Q: The target is a minor capsid protein, or possibly one domain of it.

Target sequence: MAFAILRHSKRGALMNNLMIHSCTYEAPATSDRDGNKTYGAPVELQRVRVVMELATVRNNEGEAKNDVGTLYYTPFVSSPQIIPEELARVTWQGKTYTIRKVYPCYTQGGEVVHHYEAALV

Starting minibinder: QEREIRRFMDFVFKIFKDAVRNKELSLSPEDVEDFLDEFIYFFRFFFGASSDPELRRLIRDFKREIREFVRREQ

Where is the site?

A: It spans a helical stretch of the target including L14, M15 and L18, strands bearing R49, Y72 and H115, and the T107–Q108 loop. All structures and binding changes here come from computed predictions, not measurements.

Q: The first candidate is F8Q/F45W. F8, in binder helix 1, touches target H114; F45, in helix 2, touches target F76. True or false: binding changes very little.

A: False; predicted binding deteriorates sharply. Q8 keeps that contact and hydrogen-bonds to target Y106's backbone, but W45 finds no steady partner. Losing either phenylalanine's packing could be responsible.

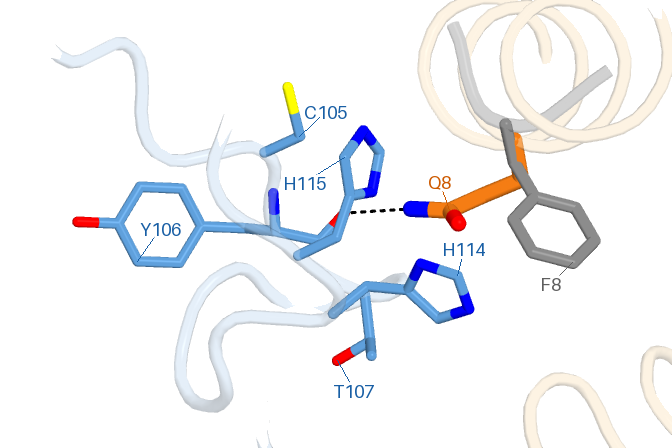
F8Q near target Y106 and H114, with the old side chain gray, the new orange and target residues blue. The close-ups each come from a single predicted structure, whose polar contacts are dashed; the text follows the consensus of the predictions, so the two can differ.

Q: Binder F16, in helix 1, grazes target L18; Y41, in helix 2, meets target H8. Could F16Y/Y41F weaken the interaction?

A: Unlikely; it is predicted to stay similar. Both contacts persist, suggesting that these hydroxyl groups matter little.

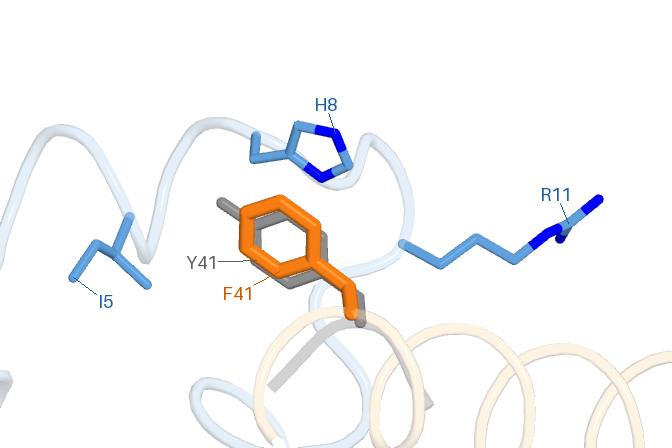
Y41F beside target I5, H8 and R11.

Q: Binder F11 nestles against target M15, Y72 and H115, and binder F47 against target T107 and Q108. Is F11L/F47V an improvement or a regression?

A: A large predicted regression. The binder cannot be placed reliably, so contacts offer no explanation, though smaller side chains may underfill both patches.

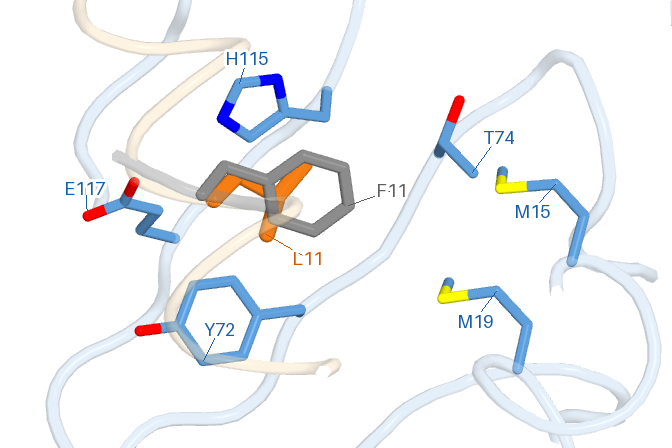
F11L among target M15, Y72 and H115.

Q: F11Q/D18W changes that same phenylalanine and helix 1's D18, which salt-bridges target R49 and touches V51. True or false: binding hardly changes.

A: False; modelled binding falls steeply, with no trustworthy placement. Removing a hydrophobic ring, a charge pair or both may be the cause.

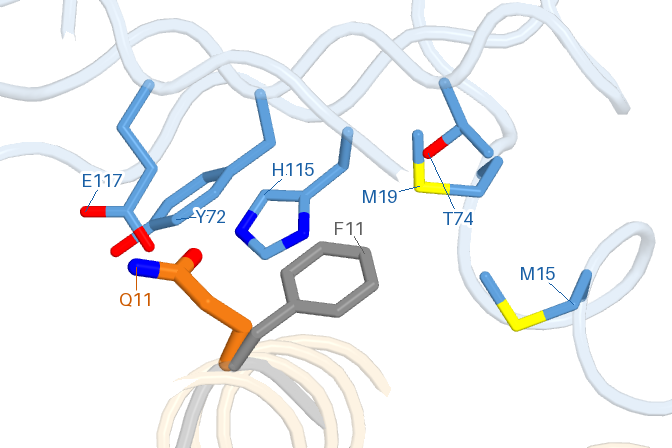
F11Q, overlaid on the earlier pose, near target M15, Y72 and H115.

Q: In helix 2, E38 rests on target L14 and Y41 on target H8. Could E38M/Y41F weaken binding?

A: Unlikely; the prediction is about level. M38 reaches target R11, L14 and M15, and F41 moves to target L6 and R11. Binder F35 loses target L14, perhaps offsetting the gains.

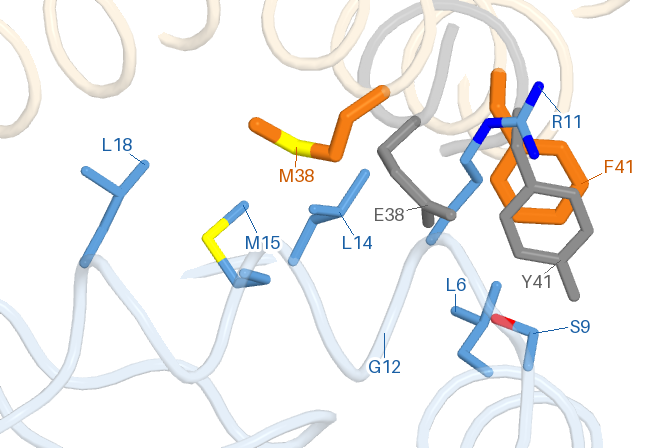
E38M/Y41F with target L6, R11, L14 and M15.

Q: Is F11T/F35W an improvement or a regression? It alters F11 in its pocket and helix 2's F35, which covers target L14 and L18.

A: A predicted regression. T11 hydrogen-bonds to target H115 and E117 but loses M15, while W35 keeps both partners. Polar bonds may be poor compensation for the ring's packing.

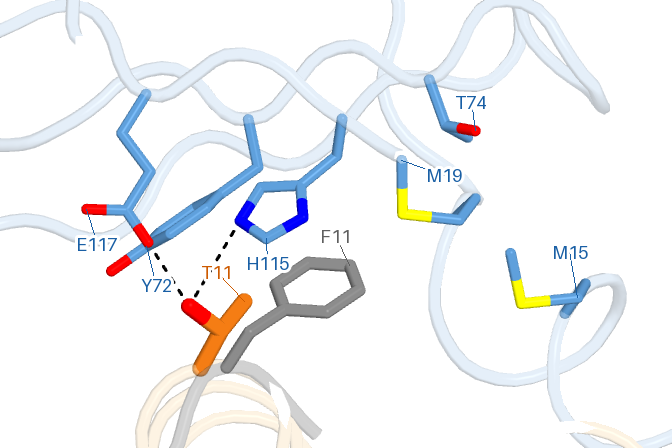
F11T near target M15, H115 and E117.

Q: Binder E38 touches target L14; helix 2's F46 touches target F76, T107 and H114 and bonds backbone to backbone with Q108. True or false: E38D/F46N makes little difference.

A: False; predicted binding improves, making this the working design. D38 retains target L14, which binder V12 now also touches. N46 keeps target T107 and the backbone bond. Smaller side chains may let the helices settle better, though neither mutation can be credited alone.

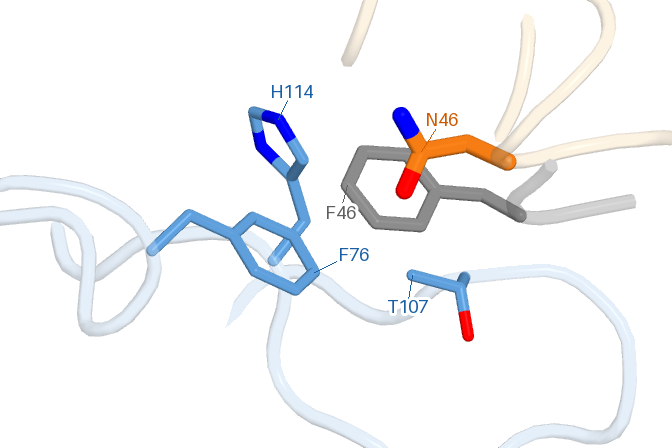
F46N beside target F76, T107 and H114.

Q: With D38 on target L14 and F47 on target T107 and Q108, could D38E/F47M weaken the interaction?

A: Yes, it is expected to. E38 only brushes the target, M47 keeps just T107, and binder N46 loses its hold on that loop. Helix 2 seems to loosen at two places.

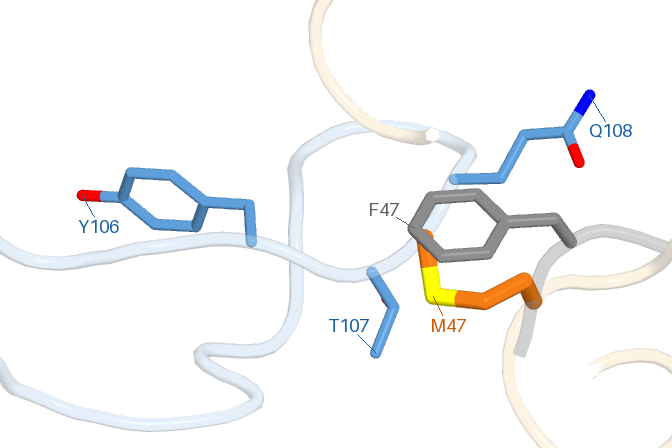
F47M beside target Y106, T107 and Q108.

Q: Binder D18 pairs with target R49, and F45 now leans on target R11. Is D18E/F45E a step forward or back?

A: Back, by prediction. E18 keeps target V51 but loses the salt bridge, and E45 has no stable contact. A new bridge from binder K14 to target E53 apparently cannot compensate.

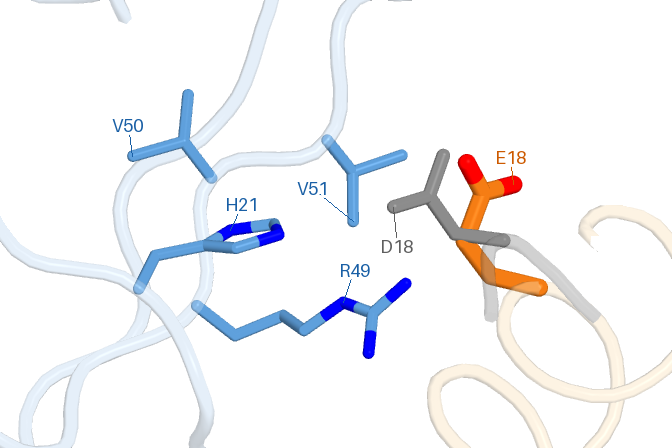
D18E near target R49 and V51.

Q: F11P/A19Y replaces the pocket phenylalanine and a helix 1 alanine that skims target L18 and R49. True or false: binding stays much the same.

A: False; computed binding deteriorates greatly, and no dependable pose emerges. Proline removes the ring and probably disrupts the helix, while tyrosine may crowd its neighbours.

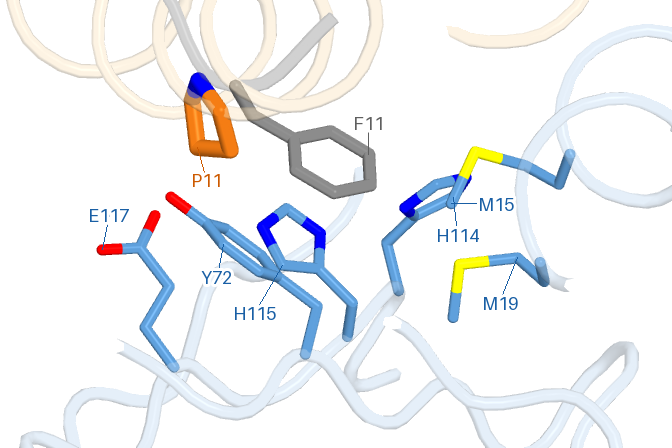
F11P among target M15, Y72 and H115.

Q: The binder's loop residue L25 grazes target N17 and L18; helix 2's F42 lies against target L14, M15 and F76. Could L25Y/F42D weaken binding?

A: Unlikely; it is predicted to strengthen it, and both mutations join the working design. Y25 remains peripheral, while D42 keeps target L14 and salt-bridges R11. That charge pairing is a plausible reason, though it is not isolated.

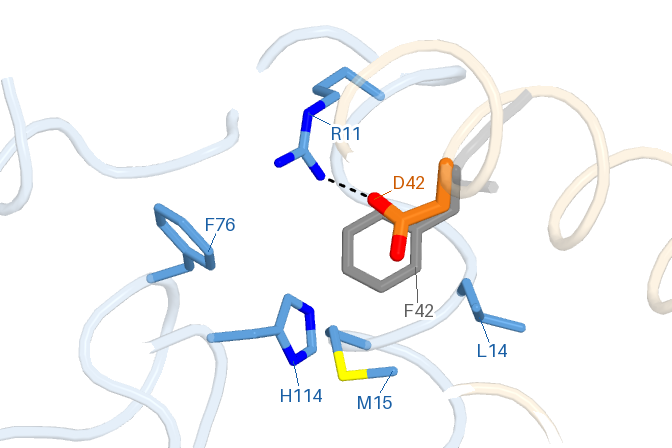
F42D with target R11, L14, M15 and F76.

Q: Helix 1's E4 touches target Y106, and F45 touches target R11. Is E4D/F45E an improvement or a regression?

A: Neither; it is predicted to perform on par, and is not kept. D4 adds a hydrogen bond to target Y106's backbone. E45 bridges to target R11 as binder D42 lets go, so one charge pair may simply replace another.

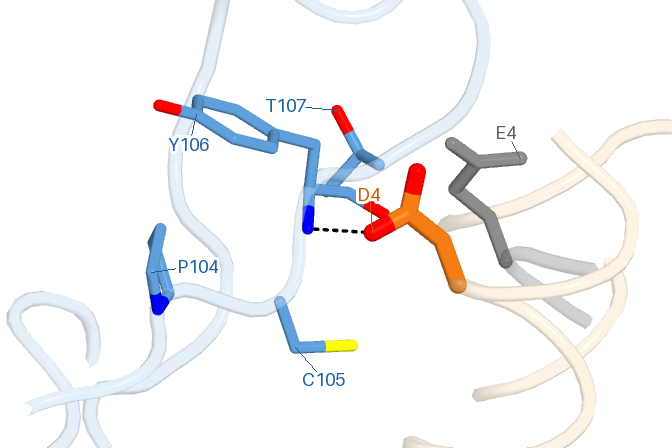
E4D near target P104 and Y106.

Q: Binder F8 and F11 now both touch target H114, with F11 still in its pocket. True or false: F8N/F11Y barely affects binding.

A: False; predicted binding is far weaker. N8 hydrogen-bonds to target H114 and H115, and Y11 retains the pocket contacts, but binder D38 loses a salt bridge to target K10. Burying polar groups may cost more than the new bonds repay.

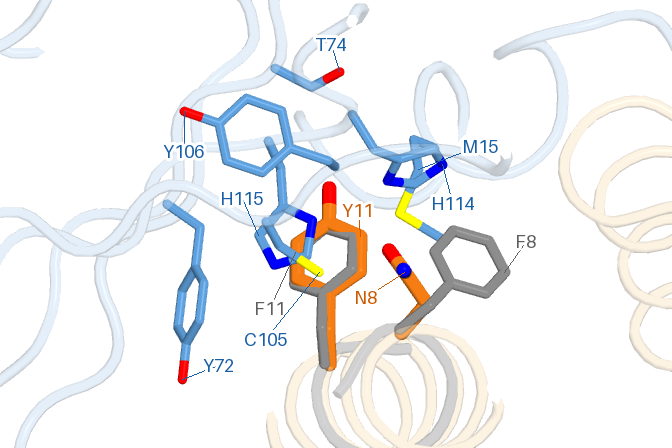
F8N/F11Y with target M15, Y72, H114 and H115.

Q: Binder D42 salt-bridges target R11, and N46 hydrogen-bonds to it. Could restoring the phenylalanines with D42F/N46F weaken the interaction?

A: Yes, the prediction is weaker. F42 meets target M15, and F46 regains target F76 and H114. Neither can replace the polar bonds to the arginine, which seem more valuable here.

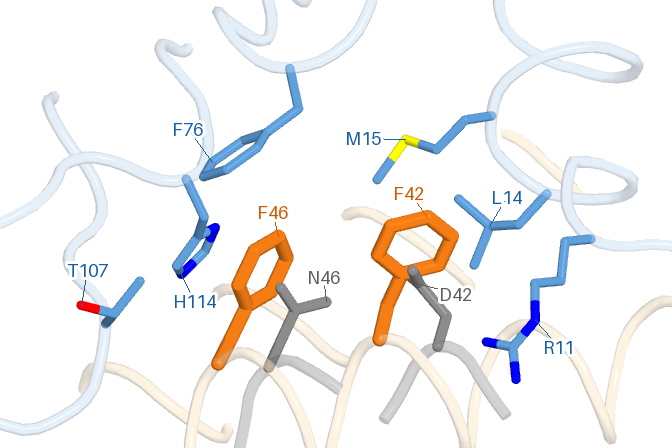
D42F/N46F with target R11, M15, F76 and H114.

Q: Is D42Q/F47Q an improvement or a regression, given D42's bridge to target R11 and F47's contact with target T107 and Q108?

A: A large regression in modelled binding. The binder shifts, leaving Q42 scarcely reaching target R11 and Q47 only skimming target Q108. Glutamine supplies neither charge nor an aromatic face, which probably unseats helix 2.

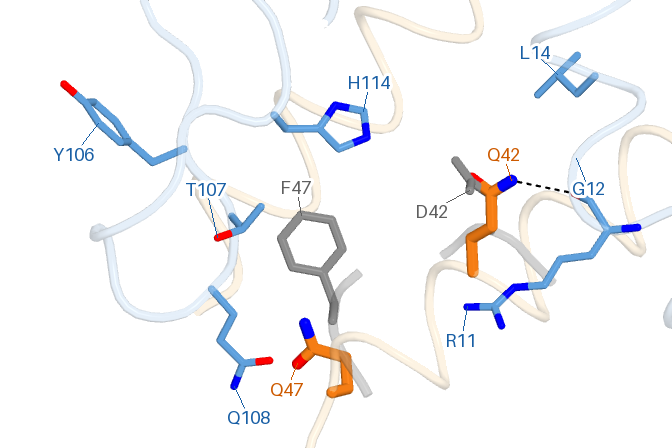
D42Q/F47Q near target R11, T107 and Q108.

Q: Helix 2's F43 has no lasting target contact, while F45 rests on target R11. True or false: F43V/F45E changes binding very little.

A: True, as predicted, so the working design stands. V43 stays off the interface and E45 just brushes the arginine, suggesting both rings are dispensable. Binder D42 loses its bridge, and the contacts don't explain why that is tolerated.

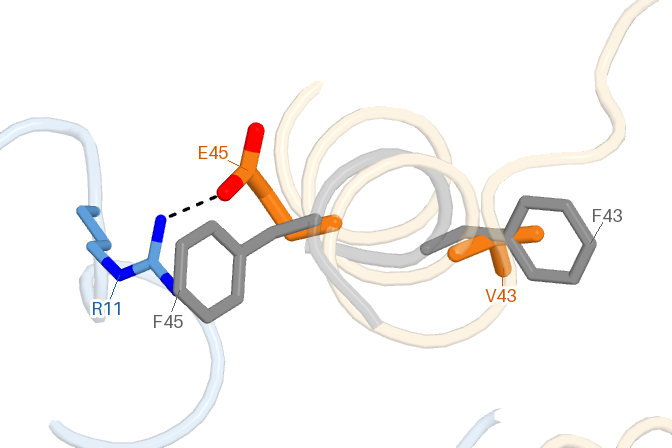
F43V/F45E with target R11.

Q: Binder D38 bridges to target K10 and touches L14; F47 sits on target T107 and Q108. Could D38E/F47I weaken binding?

A: Yes, the predicted loss is large. E38 loses the bridge, I47 keeps only target Q108, and binder D42's bridge also breaks. The longer acid, the branched side chain or both may misalign helix 2.

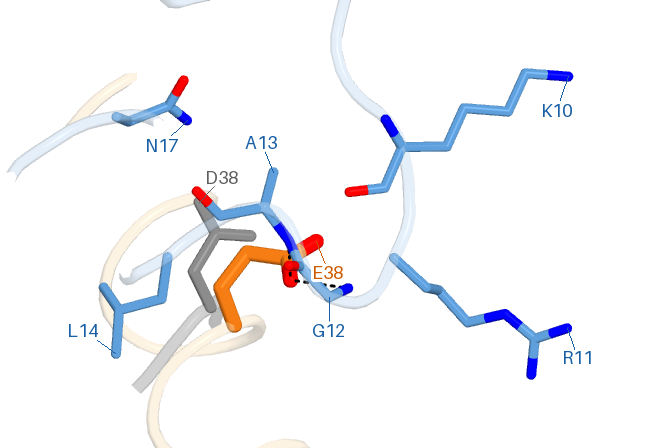
D38E near target K10, R11 and L14.

Q: Which design comes out best?

A: The one carrying L25Y/E38D/F42D/F46N, with a confidently modelled interface and far better predicted binding than the start.

Final sequence: QEREIRRFMDFVFKIFKDAVRNKEYSLSPEDVEDFLDDFIYDFRFNFGASSDPELRRLIRDFKREIREFVRREQ

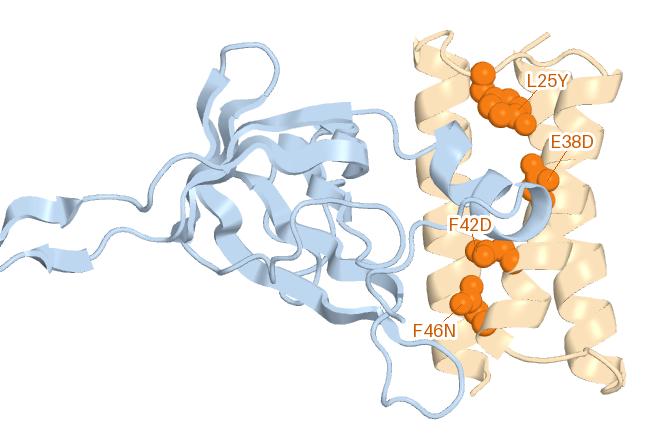
The final complex, with the target pale blue, the binder pale orange and the mutated side chains as orange spheres.

Q: What does this target want from a binder?

A: The predictions favor a hydrophobic centre edged with acids. On helix 1, that means F8 against target H114 and F11 against target M15, Y72 and H115. Binder I15 packs against target L18 and Y72, while D18 and the loop's E24 pair with target R49, although I15 and E24 are never varied.

On helix 2, they favor F35 over target L14 and L18, aspartates at 38 and 42 facing target K10 and R11, N46 linking target R11 and Q108, and F47 on the target's loop. Binder positions 16, 41, 43 and 45 tolerate some change.

They disfavor replacing F8, F11, D18 or F47, or returning both 42 and 46 to phenylalanine. Because every candidate pairs two mutations, these single-position preferences remain inferences.